The target was UnaG, the bilirubin-inducible fluorescent protein of the eel Anguilla japonica. The site spanned an exposed strand, neighboring loops and part of a helix, with hydrophobic side chains lying among charged ones.

Target sequence: MVEKFVGTWKIADSHNFGEYLKAIGAPKELSDGGDATTPTLYISQKDGDKMTVKIENGPPTFLDTQVKFKLGEEFDEFPSDRRKGVKSVVNLVGEKLVYVQKWDGKETTYVREIKDGKLVVTLTMGDVVAVRSYRRATE

The starting design, a three-helix minibinder of 86 residues: MEEEKRALRRLIEEDRPRIVKYPESFGEDPRENGERLSSLADIFAFHVNIERKAKGLPYMSREVFLEVKRVAYEILSEIHREVKSR

Backbone model:
């Protein structure tokens, strides 16, 4: 079920991510780099319902982050933009991995799905929608 | 790099109340807990870069960033031990 998301993924395409970052209130210095960022995602699972998503950005920031969670179980998140009071939950809804963050009466959603062998991530904050597509890194 | 470490300590202190509560969500696996602390250290080192960029300075070199991150990890580990000992 979640196994299709497991692996190493390299960014292949990115659209509107800078505007998304602005919408969630990320620092200007981060949002200005927008679609030019080239993260690598490492996704793993344990027991079918415990997942780790690592993001490695490399230069110039060297920001490496990770989120560990159990599907269906809300957790407190310390996000890279230092937003306070973030409550997050990740669910598998049909074939899509749906990740929701809530804070200060606000909500943002990442929908992850496999389309034509690519990991397509749709990020939504209010009216702002970003899409980032990742290709599976070959061994 | 004393300026970067001073900024780091200030940033961590600003967030201390929620940093103290963050280890309460940690499981029993020391390696996973170390990874969580390392990720948090990354976030604070990254925010030193944010402040530098806002002042028109370049991002820290990889060497300086890693040293600032190492110091962050040490501080966060000490906070974690204090919380655990309660």
């Amino acid at each position: 079920m979640v196994e299709k998301f497991v692996g190493t993924w390299k960014i292949a395409d990115s659209h509107n991510f800078g505007e998304y970052l602005k919408a969630i209130g990320a620092p200007k210095e981060l949002s200005d780099g927008g679609d030019a960022t080239t993260p690598t995602l490492y996704i793993s699972q344990k027991d079918g319902d415990k997942m780790t998503v690592k993001i490695e950005n490399g230069p110039p920031t060297f920001l490496d982050t990770q989120v560990k969670f159990k599907l269906g179980e809300e957790f407190d998140e310390f996000p890279s933009d230092r937003r306070k009071g973030v409550k997050s939950v990740v669910n598998l809804v049909g074939e899509k991995l749906v990740y929701v963050q809530k804070w200060d009466g606000k909500e943002t959603t990442y929908v992850r799905e496999i389309k034509d062998g690519k990991l397509v991530v749709t990020l939504t904050m209010g009216d702002v929608v970003a899409v980032r597509s990742y290709r599976r890194a070959t061994e | 790099m004393e300026e970067e470490k001073r900024a780091l300590r200030r940033l961590i202190e600003e967030d201390r109340p929620r940093i103290v509560k963050y280890p309460e969500s940690f499981g029993e696996d020391p390696r996973e807990n170390g990874e969580r602390l390392s990720s948090l250290a990354d976030i604070f080192a990254f925010h030193v870069n944010i402040e530098r960029k806002a002042k028109g300075l370049p991002y820290m070199s990889r060497e300086v960033f890693l040293e600032v991150k190492r110091v962050a990890y040490e501080i966060l580990s000490e906070i974690h031990r204090e919380v655990k000992s309660r």

All structures were computed rather than measured, so every effect on binding is a prediction. Each variant was made from, and compared with, the best design up to that point, called the parent sequence.

The first variant combined Arg16Tyr, at a position without steady target contact, with Asp42Asn in helix 2. Asp42 had hydrogen-bonded to the backbone of target Asp64, close to that residue's negative charge. In this binder, the pair boosted predicted binding, and both were kept. Asn42 retained the bond and added one to the backbone of target Phe62. Relief of charge repulsion was the likely reason, though neither substitution was tested alone.

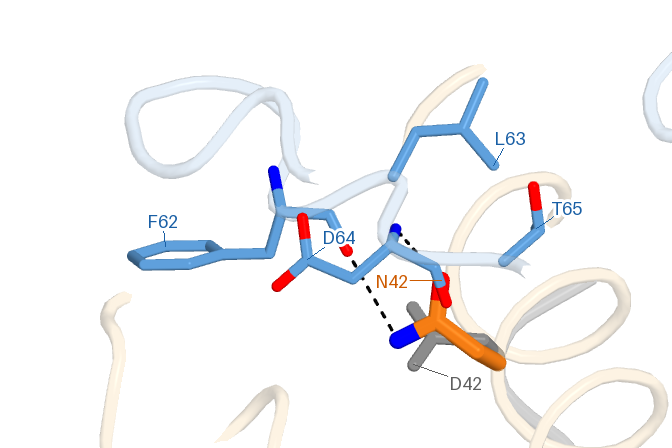
Asp42Asn beside target Phe62 and Asp64, with the old side chain gray, the new one orange and target residues blue. Dashes in these pictures mark polar contacts in a single prediction; the text counts only contacts that most of the models share.

Glu35His, Arg36Glu and Phe65Met came next. Glu35 had formed a salt bridge with target Lys68, Arg36 had leaned on that lysine, and Phe65 had rested against target Phe62. The set was predicted to reduce affinity. Glu36 hydrogen-bonded to target Gln66, but the bridge was gone and Met65 only grazed the target; either loss could have mattered.

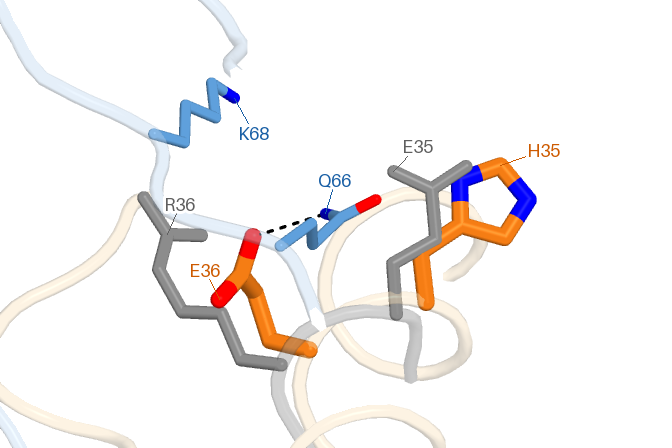
Arg36Glu and Glu35His near target Gln66 and Lys68.

Arg18Tyr in helix 1 was paired with Val71Glu, away from the interface. Arg18 had touched target Phe78, Arg82 and Lys84 and hydrogen-bonded to that loop's backbone. The variant was a better predicted binder and became the parent sequence. Tyr18 lay against target Lys84 and Gly85, while binder Asp15 gained a salt bridge to that lysine. Removing a positive charge beside a basic loop plausibly helped.

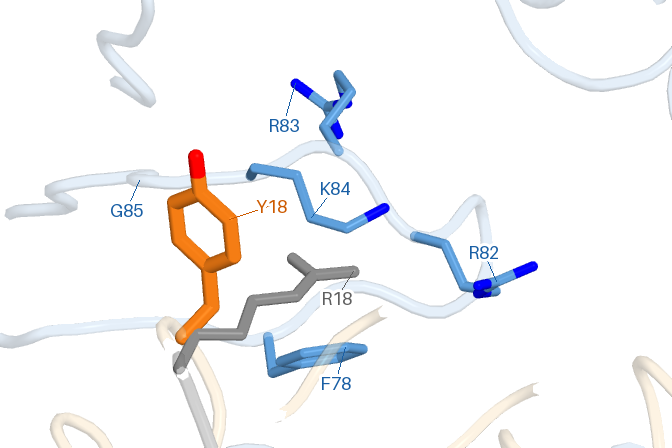
Arg18Tyr among target Phe78, Arg82, Lys84 and Gly85.

Asn49Val and Ala54Lys altered helix 2, where Asn49 had brushed target Pro60 and Thr61 and Ala54 had sat against target Glu29. Modeled binding fell sharply. Val49 still skimmed Thr61, and Lys54 met Glu29 without forming a salt bridge. These local contacts explained little, though valine's poor fit to helices or extra bulk at position 54 may have contributed.

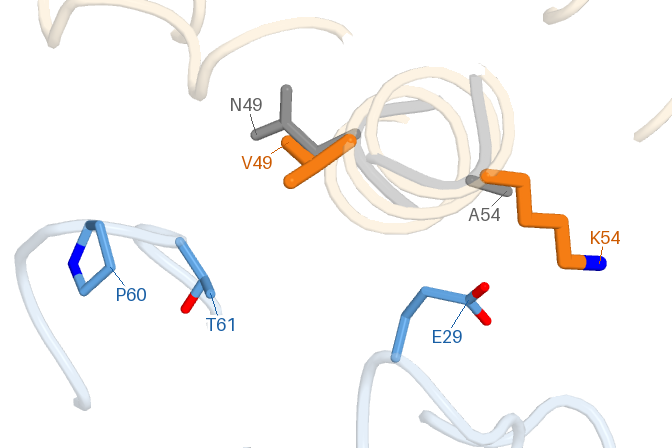
Ala54Lys and Asn49Val with target Glu29, Pro60 and Thr61.

Leu11Glu and Phe44Met replaced a leucine that just reached target Arg82 and a ring lying against target Phe78. Together they were predicted to preserve affinity, and the parent sequence stayed. Met44 kept the Phe78 contact. Glu11 formed a salt bridge with Arg82 while binder Glu14 and Asp15 lost theirs, suggesting an exchange of partners with no net gain.

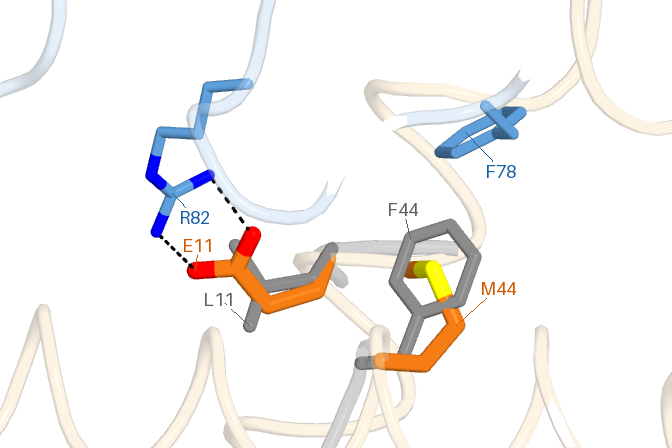
Phe44Met and Leu11Glu beside target Phe78 and Arg82.

Arg36Gln and Ile50Val changed residues that had touched target Lys68 and Glu29, respectively. The variant was modeled as about as good a binder as the parent sequence and was not adopted. Gln36 made only glancing contact with target Gln66, while Val50 met target Pro27 and Glu29. A smaller hydrophobic side chain seemed adequate at position 50.

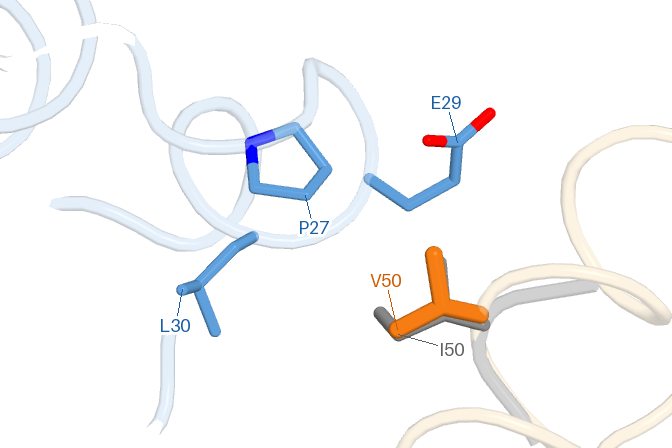
Ile50Val near target Pro27, Glu29 and Leu30.

Glu35Ala, Tyr59Leu and Phe65Tyr were tried together. Glu35 had bridged to target Lys68, Tyr59 in the binder's loop had covered target Pro60 and Thr61, and Phe65 had met target Phe62. Predicted binding dropped steeply. Tyr65 added a hydrogen bond to the Phe62 backbone, but Ala35 could form no salt bridge and Leu59 scarcely reached Pro60. Those losses probably outweighed the new bond.

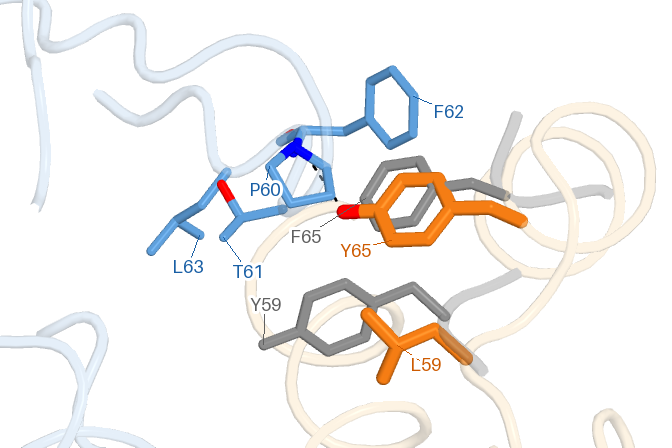
Phe65Tyr and Tyr59Leu alongside target Pro60, Thr61 and Phe62.

Glu35Asn and Ala54Asn replaced helix 2 partners of target Lys68 and Glu29. The pair was predicted to reduce affinity greatly. Asn35 lost the salt bridge and a backbone hydrogen bond with target Gln66, and Asn54 hardly touched Glu29. As with histidine and alanine, the missing negative charge at position 35 was a likely cause, although position 54 may have shared the blame.

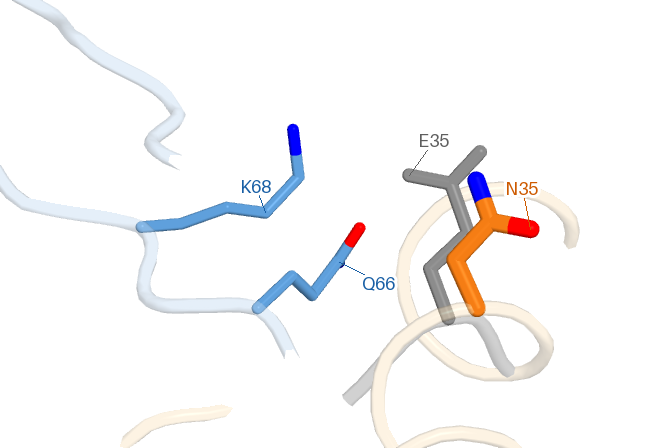
Glu35Asn beside target Gln66 and Lys68.

Phe46Val came with Arg62Ile. Binder Phe46 had nestled among target Leu30, Thr61 and Leu63, and binder Arg62 had lain against target Phe62. The variant was a worse predicted binder than the parent sequence. Ile62 maintained its contact, but Val46 reached only Leu63, so valine was probably too small to span this largely hydrophobic patch.

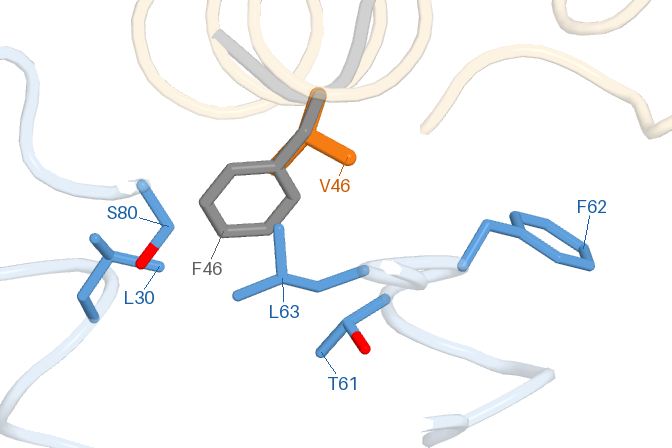
Phe46Val among target Leu30, Thr61 and Leu63.

Arg36Gln returned, now with His80Tyr in helix 3. Arg36 had rested on target Lys68, whereas His80 had no lasting target contact. In this binder, the combination reduced computed binding. Gln36 grazed target Gln66 and Lys68, and Tyr80 stayed off the interface. Since Arg36Gln had been tolerated alongside Ile50Val, the contacts offered no clear explanation.

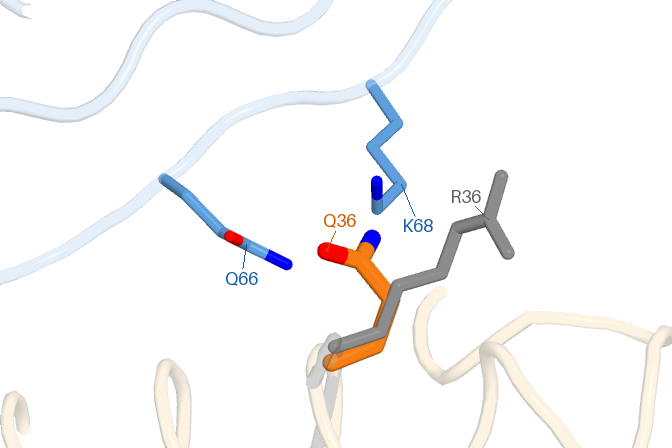
Arg36Gln near target Gln66 and Lys68.

Arg36Leu and Arg62Glu replaced the arginines lying against target Lys68 and Phe62. Compared with the parent sequence, they were predicted to lower affinity. Glu62 held its contact, but Leu36 only brushed the target, and binder Glu32, Glu35 and Ser39 lost contacts along the target strand. A looser fit there may have been responsible.

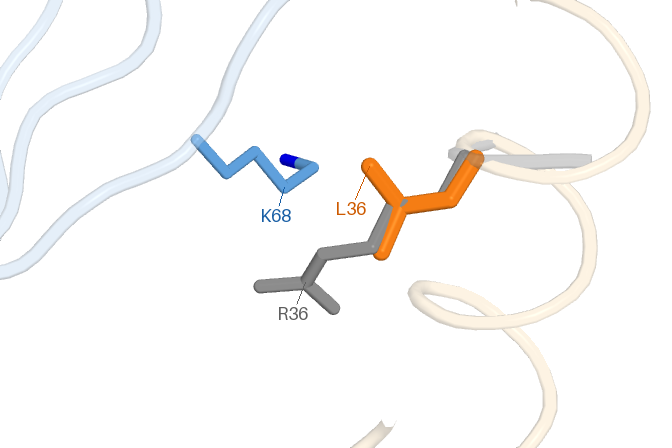
Arg36Leu beside target Lys68.

Tyr18Phe and Arg36Asn followed. Tyr18 had touched target Lys84 and Gly85, and Arg36 target Lys68. The variant was expected to bind about as well as the parent sequence, which was retained. Phe18 kept the tyrosine's contacts and reached target Phe78, suggesting that the hydroxyl was dispensable. Asn36 stayed against Lys68 and hydrogen-bonded to target Gln66.

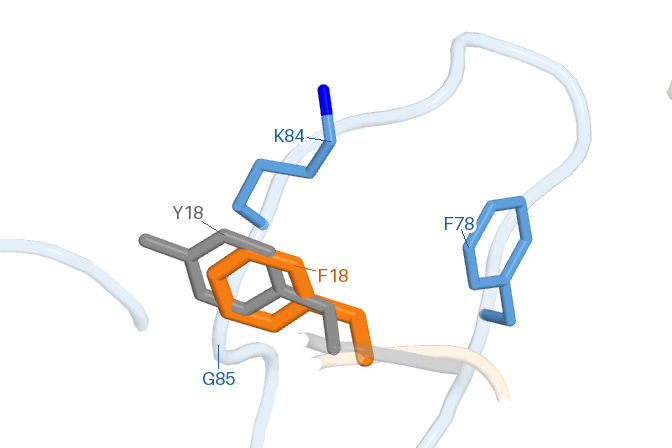
Tyr18Phe with target Phe78, Lys84 and Gly85.

Pro23Leu, Arg62Glu and Leu66Glu were then combined. Of the old residues, only Arg62 had a steady target contact, with Phe62. The set boosted predicted binding, and all three were carried forward. Glu62 kept that contact, while Leu23 and Glu66 made none. Binder Tyr22, however, settled against target Asp76, Glu77 and Phe78. Replacing the neighboring proline may have let helix 1 adjust, but similar Tyr22 contacts had appeared in unsuccessful variants, so the cause remained uncertain.

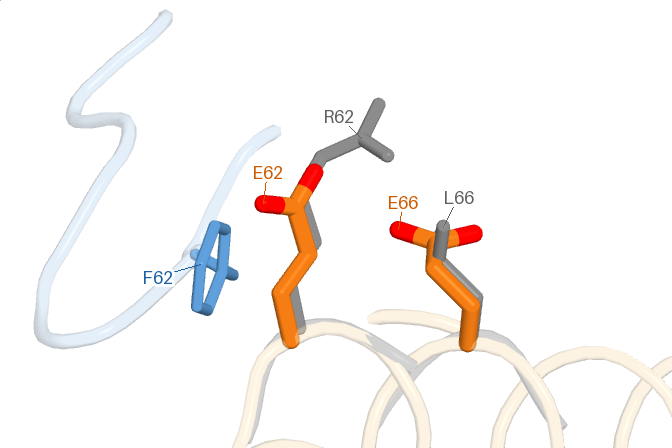
Arg62Glu and Leu66Glu shown with target Phe62.

Tyr18His was paired with the reversion Glu62Arg, at positions touching target Lys84 and Phe62, respectively. The pair was predicted to preserve affinity and was not kept. His18 lay against target Phe78 and Lys84 and hydrogen-bonded to the backbone of target Arg83 and Gly85, while Arg62 still met Phe62. Another ring apparently served at position 18, and the charge at position 62 seemed to matter little.

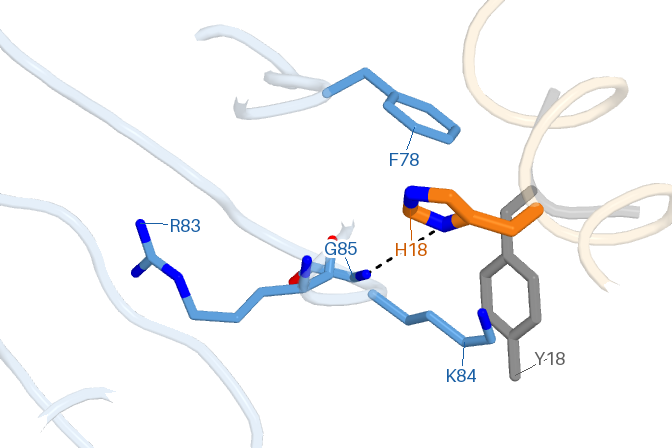
Tyr18His among target Phe78, Arg83, Lys84 and Gly85.

Ile19Trp, Ser25Lys and Asn42Val came together. Ile19 had touched target Phe78, Ser25 had touched target Asp76, and Asn42 had hydrogen-bonded to the backbone of target Phe62 and Asp64. The variant was a far worse predicted binder. Trp19 stayed on Phe78, and Lys25 gained a salt bridge to Asp76 but approached the like charge of target Lys87. Val42 lost the backbone bonds, plausibly a major cost because a nonpolar side chain cannot satisfy those polar groups.

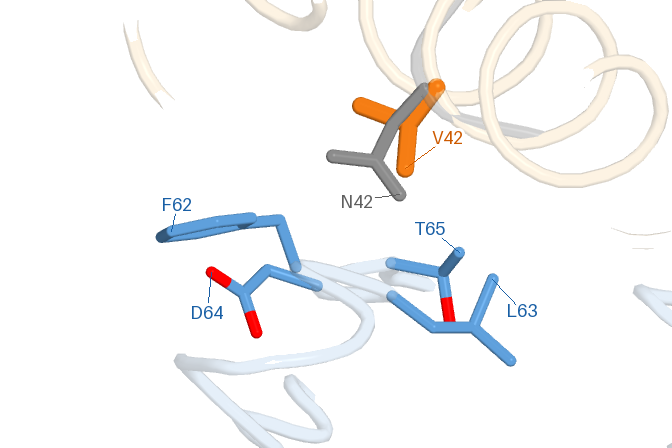
Asn42Val beside target Phe62, Leu63 and Asp64.

Ile19Tyr, Lys21Asn and Lys53Tyr were also tried. Ile19 had met target Phe78, Lys21 had sat near the positive charge of target Lys87, and Lys53 had rested on target Glu29. In this binder, the set greatly reduced modeled binding. Tyr19 kept its contact, Asn21 removed the charge clash, and Tyr53 added a hydrogen bond to target Asp32. Yet binder Glu14 lost its bridge to target Arg82, and binder Asp15 its contact with Phe78, as had happened with Trp19. A bulky ring at position 19 may have displaced helix 1.

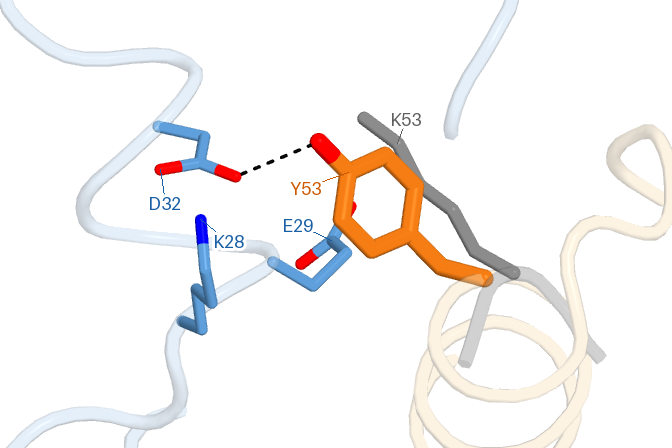
Lys53Tyr near target Lys28, Glu29 and Asp32.

The best design carried Arg16Tyr, Arg18Tyr, Pro23Leu, Asp42Asn, Arg62Glu, Leu66Glu and Val71Glu. It was predicted to bind far better than the starting design, with a confidently modeled interface.

Final sequence: MEEEKRALRRLIEEDYPYIVKYLESFGEDPRENGERLSSLANIFAFHVNIERKAKGLPYMSEEVFEEVKREAYEILSEIHREVKSR

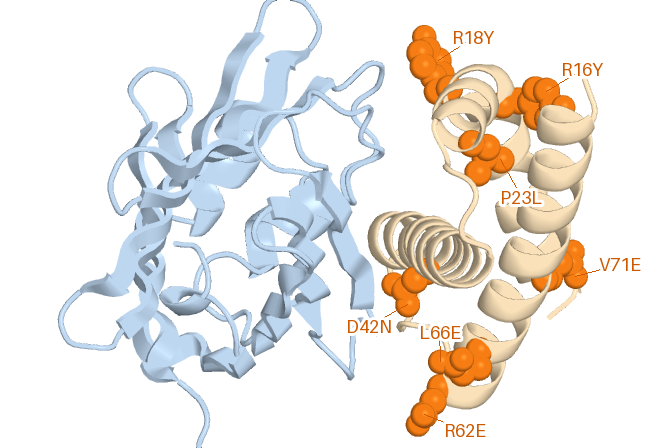
The final complex, with the target pale blue, the binder pale orange and side chains that differ from the start as orange spheres.

Because substitutions always came in groups, the preferences at single positions were inferences. Along binder helix 2, the predictions favored an acid at position 35 facing target Lys68, a neutral hydrogen-bonding amide at 42 beside target Asp64, and a large hydrophobic ring at 46 against target Leu30 and Leu63. On helix 1, they favored an uncharged ring at 18, with acids at 14 and 15 facing target Arg82 and Lys84. Binder Ile19, Tyr22, Leu40 and Phe44 surrounded target Phe78, while the rings of binder Tyr59 and Phe65 covered the target loop from Pro60 to Phe62.

There was apparent room for methionine at binder position 44, valine at 50 and either charge at 62, whereas position 36 gave mixed results. The predictions disfavored variants that removed the acid at 35, put an acid or valine at 42, shrank the rings at 46 or 59, or enlarged the side chains at 19 or 54.